User: My target is a phasin family protein from Brevundimonas: MKKPVSDILQNAEANLRTGQEMAEASAFVVQKRLEKLAGAAVDPIRADHAEIGRMGSEKVEAFTASAGAASHAAFEMGEACTDIARRTTEQLQANLDALSRETNEAKRLALQTEQVAQFWGQAMVDGMALWSQGLSAQAKIMAPLHARVTENAKRLKD
The starting design is an 88-residue minibinder: SEELFKKIYDFLIKILKEIERLIEEAEKRGEEGKEEKKKLEFFEFFTEFLILNVVLLYLQYKQIKPFENFFKENAGNPENIPLFFFLF

The two are predicted to dock like this:
């Protein structure tokens, strides 16, 4: 139990760090590209036309890749939620059937108590699985944008 | 808000410590406290799960907040559309 919790928290921290790197690199890229556009306004002949042209095409490529990852993640999350709902419904039906067969009042109460405990125990396991999947999806959505902006930041330092 | 997350976190930590105290008291009662200890251990685990969810929601809030502000300020303002081209 505690090892999955530690893994989930590590992934959440990694995603936060990735987001911070993206924000920092984005600020640097924006600064450098504004400098190049200001230079183009003053000296159009010597302007960095290649960098200015990349500003449009790279945006389309990066958002297209991120949108693809988001679409895949949405499908996977939908499947996970559907599987949890189906399993939960089947277990609830089995629980009700078992209760209907128990006529002793004390035993019925004990059975219901166990069923409630099992339900919430499974809900906690399923909740952790959804968190793990959601954090993985977040990382996959960020990856194309993170790669593009860090590559651009490195290129623009030179 | 960060203050709301901290208040909820602190409240759940207080609950967790009280459950742990009650578990120790049930242990001192030996066999007589055994059933109460089992129930308390489930509530301890459930409380720990709630704390995990609060921490994860807070981390997600911190992850999203700077981007939310940026997009609200820029997506609704035509003068900031060229700035969007400078990203990435």
């Amino acid at each position: 139990m505690k090892k999955p919790v530690s893994d989930i928290l590590q992934n959440a921290e990694a995603n936060l760090r990735t987001g911070q790197e993206m924000a920092e690199a984005s600020a640097f890229v924006v600064q450098k590209r504004l400098e190049k556009l200001a230079g183009a306004a003053v000296d159009p002949i010597r302007a960095d036309h290649a960098e200015i042209g990349r500003m449009g095409s790279e945006k389309v490529e990066a958002f297209t890749a991120s949108a693809g990852a988001a679409s895949h993640a949405a499908f996977e999350m939908g499947e996970a939620c559907t599987d949890i709902a189906r399993r939960t419904t089947e277990q609830l039906q089995a629980n009700l059937d078992a209760l209907s067969r128990e006529t002793n009042e004390a035993k019925r109460l004990a059975l219901q108590t166990e069923q409630v405990a099992q339900f919430w125990g499974q809900a906690m396991v399923d909740g952790m699985a959804l968190w793990s999947q959601g954090l993985s999806a977040q990382a996959k959505i960020m990856a194309p944008l993170h790669a593009r902006v860090t590559e651009n930041a490195k290129r623009l330092k030179d | 808000s960060e203050e709301l997350f901290k208040k909820i976190y602190d409240f759940l930590i207080k609950i967790l410590k009280e459950i742990e105290r009650l578990i120790e008291e049930a242990e001192k009662r030996g066999e007589e406290g055994k059933e109460e200890k089992k129930k308390l251990e489930f509530f301890e685990f459930f409380t720990e799960f709630l704390i995990l969810n609060v921490v994860l929601l807070y981390l997600q809030y911190k992850q999203i907040k700077p981007f939310e502000n940026f997009f609200k300020e820029n997506a609704g303002n035509p003068e900031n559309i060229p700035l969007f081209f400078f990203l990435f």
Where do they meet?

Expert: Binder helix 2 lies along a largely hydrophobic surface that includes target L9, L16, M124, M128 and W131. Helix 3 and the tail sit near target R33, M55 and K59. Every structure and binding outcome here is computed, not measured.

User: Binder F45 touches target M1 and M124, and binder L56 touches target I8, L9 and W131. Is binding impaired by F45I+L56F?

Expert: Yes, predicted binding is impaired. No reliable pose emerges, so contacts cannot explain the loss, and either mutation could be responsible.

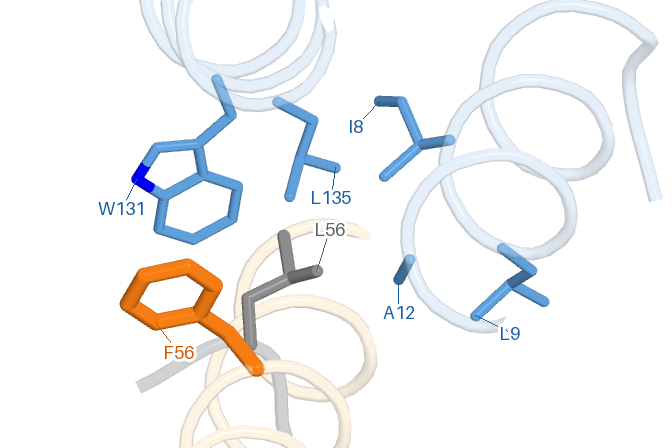
L56F is shown with the old side chain gray, the new one orange, and target I8, L9 and W131 blue. These views use one predicted model apiece and draw its polar contacts as dashes; only those that persist from model to model count as bonds in the text.

User: Binder F49 rests on target M124 and M128. With F49I, would the binder hold on more firmly?

Expert: No, less firmly, the prediction says, and its placement is uncertain. A flat ring may cover these methionines better than a smaller, branched side chain.

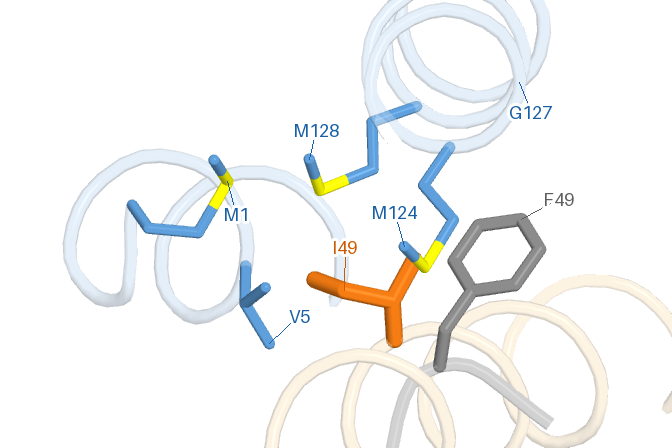
F49I is overlaid on the earlier pose near target V5, M124 and M128.

User: Binder L59 touches target A12. Should F49I+L59V bind worse than the starting design?

Expert: Yes, it is expected to bind worse, again without a dependable pose. F49I is unfavorable alone, so the effect of L59V is unclear.

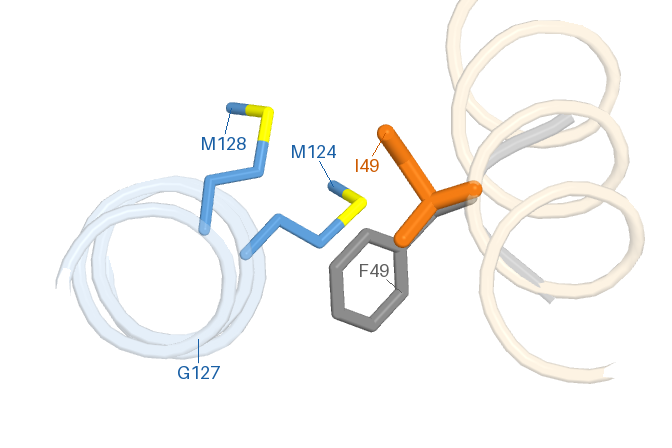
F49I is superimposed on the earlier pose beside target M124, G127 and M128.

User: In which direction does F45D push binding, given that it removes the ring lying against target M1 and M124?

Expert: Upward in the prediction, making this the best design so far. Binder D45 only grazes target M124. The backbone hydrogen bond of binder L87 moves from target K59 to S26, and binder F88 leaves target M22. These contacts don't readily explain the gain.

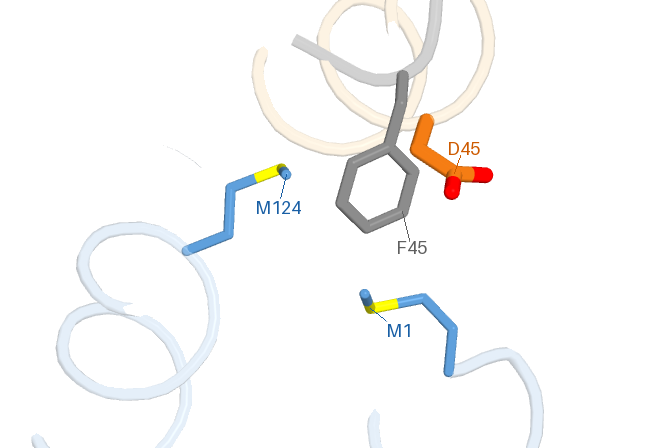
F45D appears beside target M1 and M124.

User: Binder F84 lies against target K59 and F63, with a backbone hydrogen bond to K59. Does adding F84W make the design bind less well?

Expert: Yes, far less well by prediction, with no trustworthy pose. Tryptophan may be too bulky here.

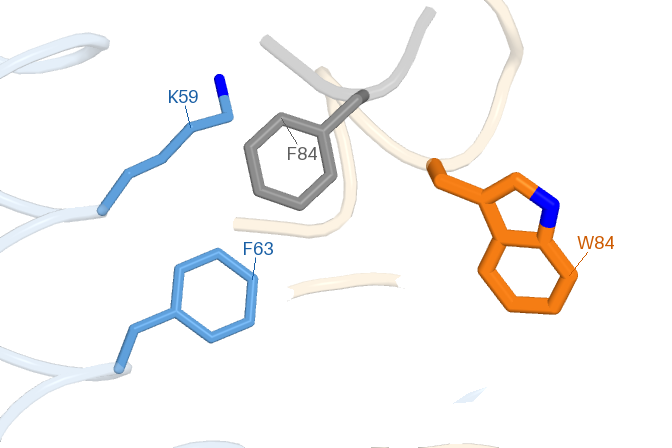
F84W is drawn with target K59 and F63.

User: Binder P66 has no steady contact, while F88 touches target L145 and V149 and hydrogen-bonds through its backbone to target R33 and N152. Is binding impaired by P66I+F88M?

Expert: Not at all; predicted binding is greatly enhanced, and both mutations join F45D. I66 meets target L16 and Q20, while M88 meets target S26 and keeps the R33 bond. Binder F70 gains target A23 and S26, although binder F84 stops packing against target K59 and F63. Replacing proline may steady helix 2 while adding hydrophobic surface, but this step cannot separate the two mutations.

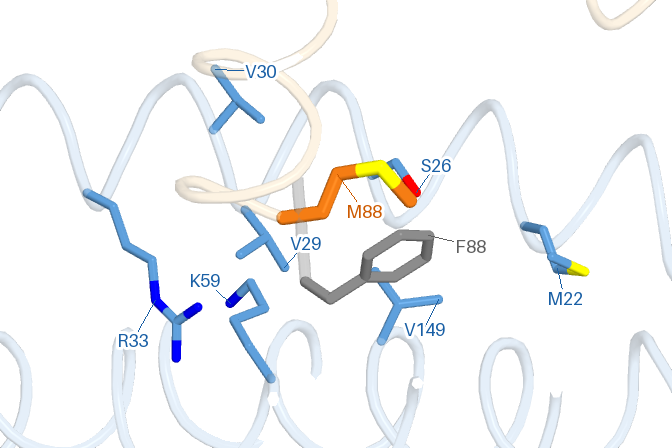
F88M is shown among target M22, S26, V30 and R33.

User: Binder N80 makes no lasting contact, and F86 touches target M55, its backbone bonding to target K59. Would N80E+F86Y hold on more firmly?

Expert: No, about as firmly as before in the model, so neither is kept. E80 also lacks a steady partner, and Y86 retains the old contacts while adding target G56. The extra hydroxyl seems to be tolerated.

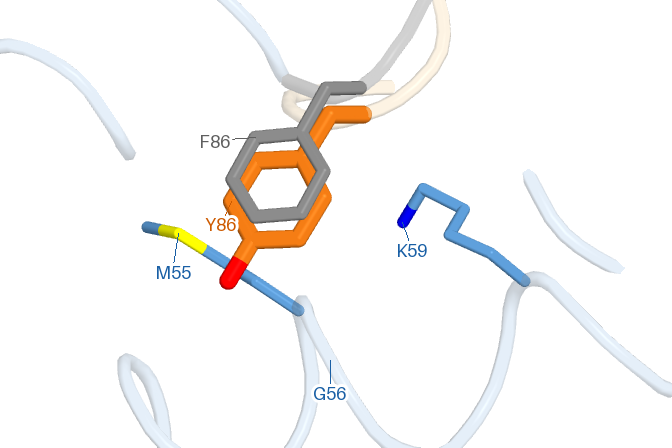
F86Y appears with target M55, G56 and K59.

User: Binder F49 now covers target M124, G127 and M128, and binder L52 touches target V5, L9 and M128. Should F49N+L52Y bind worse than the best design so far?

Expert: Yes, it is predicted to bind worse. N49 retains only target M124, and Y52 only target V5. Binder F42 and F46 also lose M124. Together, the more polar replacements probably cover this hydrophobic patch poorly.

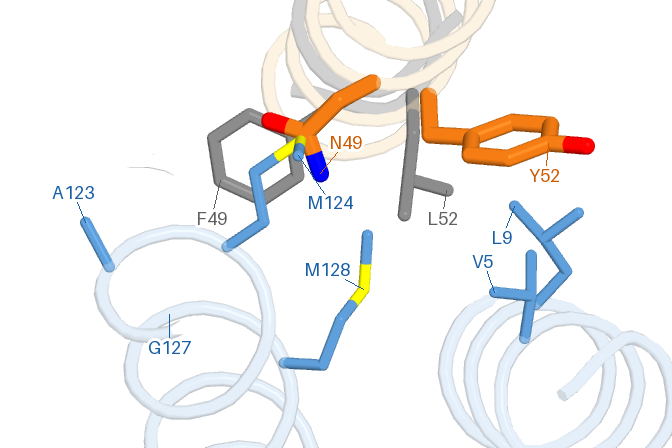
F49N+L52Y is drawn against target V5, L9, M124 and M128.

User: Binder N53 hydrogen-bonds to target W131. Which way does N53L push binding?

Expert: Sharply downward, as computed. Leucine touches W131, but its side chain cannot hydrogen-bond, and binder F42, F49 and L56 lose target M124, G127 and L9, respectively. The bond probably helps position helix 2.

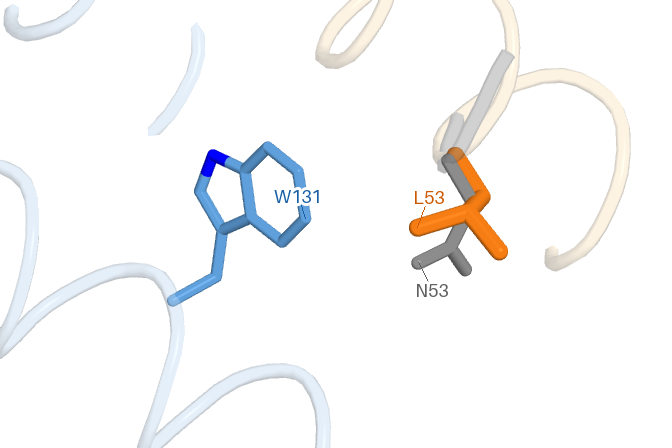
N53L is shown next to target W131.

User: Binder L56 touches target I8, L9 and W131. Binder L87 sits against target V30, L34 and M55, with a backbone bond to R33. Does L56I+L87Y bind less well?

Expert: Yes, predicted binding is much weaker. I56 loses target L9, while Y87 reaches target L37 but gives up the R33 bond. Binder Q60 also stops packing against W131. Leucine's shape may fit better at either position, or both.

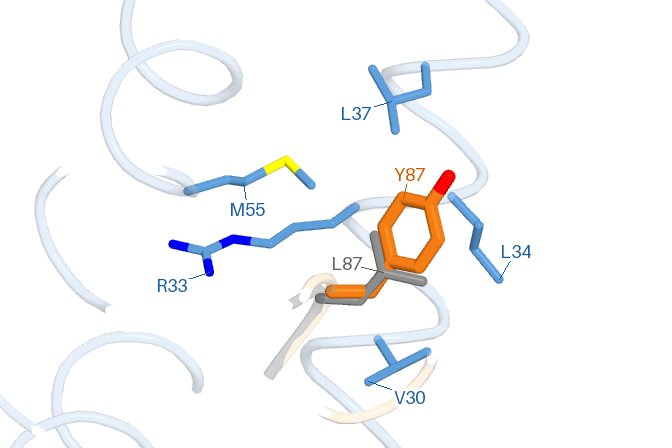
L87Y appears among target V30, R33, L34, L37 and M55.

User: Binder Q63 touches target L16 and hydrogen-bonds to the backbone of target N15, while binder F84 now touches target V30. Is binding impaired by Q63L+F84V?

Expert: No, modelled binding is enhanced, and this becomes the best design so far. L63 rests against target L16 and Q138, while V84 only brushes V30. Binder F67 gains target M22, and binder L87 settles against target R33. Better packing may outweigh the lost hydrogen bond, though neither mutation can be credited alone.

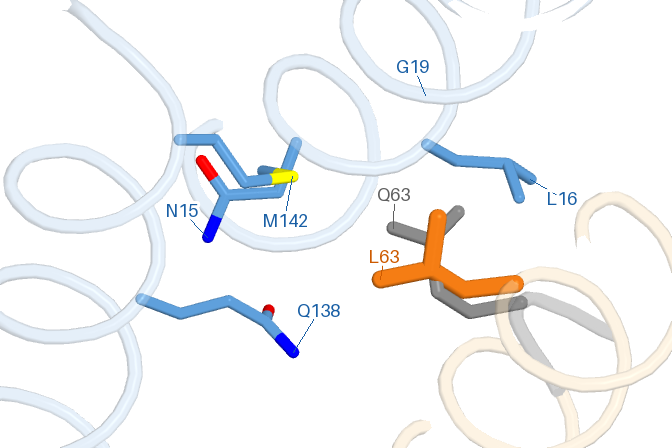
Q63L is drawn with target N15, L16 and Q138.

User: Binder L63 has those contacts, and L87 touches target V30, R33, L34 and M55. Would L63F+L87A hold on more firmly?

Expert: No, the expected hold is weaker. Binder F63 adds target N15 and M142, but binder A87 shifts to target S26 and V29, bonding through its backbone to target N152. Binder F86 loses its bond to target K59. Alanine may be too small to anchor this end, though the new ring could also contribute.

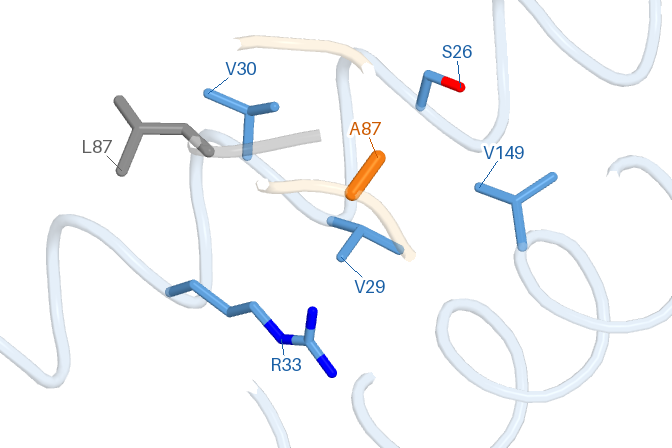
L87A is shown near target S26, V29 and V30, with the old binder overlaid on the new pose.

User: Binder F49 covers target M124, G127 and M128, and binder I66 touches target L16 and Q20. Should F49Y+I66T bind worse?

Expert: No, it is predicted to bind about the same, and is not carried forward. Y49 keeps both methionines but loses G127, and T66 keeps only Q20. This fits a preference for a ring at 49 and suggests isoleucine is not essential at 66.

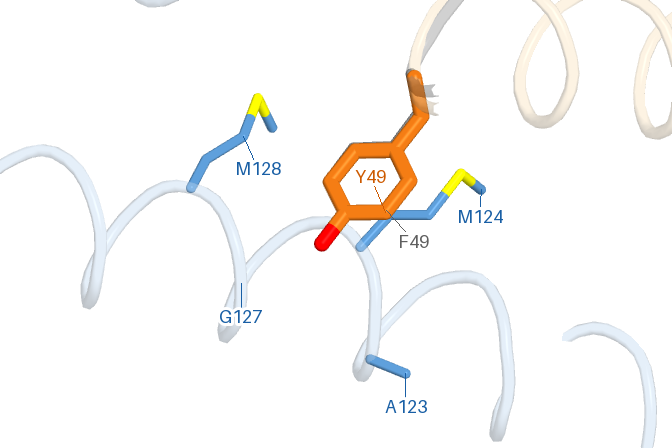
F49Y appears beside target M124, G127 and M128.

User: Binder D45 skims target M124, and binder F86 touches target M55 and bonds to K59. In which direction does D45N+F86W push binding?

Expert: Nowhere; predicted binding stays about level, so the best design so far stands. N45 still hardly reaches M124, while W86 adds packing against target G56 and K59. The charge at 45 seems dispensable, and 86 apparently has room for a larger ring.

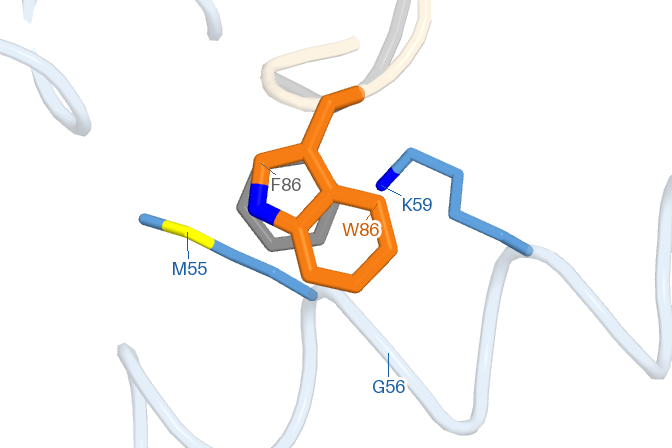
F86W is drawn with target M55, G56 and K59.

User: Binder F85 makes only glancing contact with target K59. Does F85K bind less well?

Expert: Yes, far less well in the prediction, and no reliable pose emerges. So faint a contact doesn't explain this. The ring might support the binder's own fold, or lysine might be repelled by target R33 and K59.

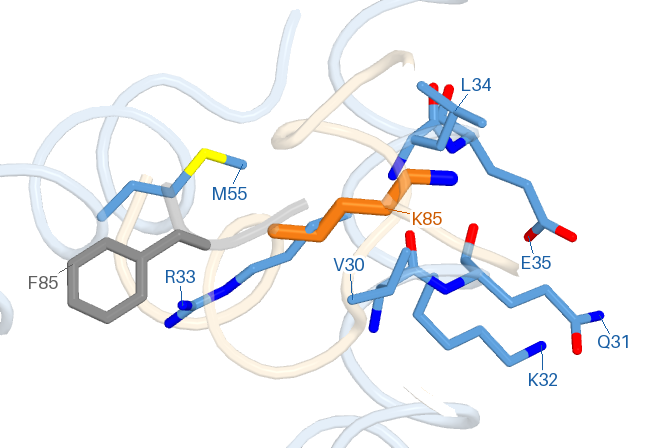
F85K is overlaid on the earlier pose near target V30, R33, L34 and M55.

User: Which design is best overall?

Expert: The one carrying F45D+Q63L+P66I+F84V+F88M, which has a confidently modelled interface and is predicted to bind far better than the start: SEELFKKIYDFLIKILKEIERLIEEAEKRGEEGKEEKKKLEFFEDFTEFLILNVVLLYLQYKLIKIFENFFKENAGNPENIPLVFFLM

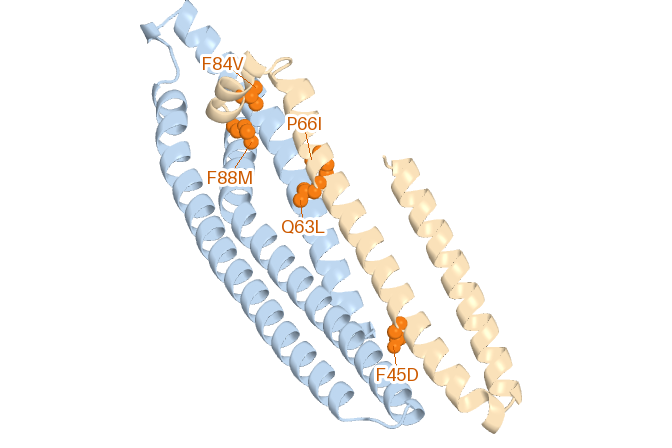
The whole complex shows the target in pale blue, the binder in pale orange, and side chains that differ from the start as orange spheres.

User: What does this target want from a binder?

Expert: The predictions favor a long hydrophobic face on helix 2. Binder F42, F46 and an aromatic residue at 49 cover the patch around target M124, leucines at 52 and 56 meet target L9, and binder N53 and Q60 hydrogen-bond to target W131 and Q138. Binder L63, I66, F67 and F70 extend that face from target L16 to A27, while binder position 45 suits a small polar residue.

At the tail, they favor leucine at 87 against target V30, L34 and M55, with backbone bonds to target R33 and K59. They accept different rings at binder position 86, and favor V84 and M88 alongside their partner mutations. They argue against losing the ring at binder position 49 or the hydrogen bond at 53, against tryptophan at 84 or lysine at 85, and, less certainly, against replacing the leucines at 52, 56 and 87.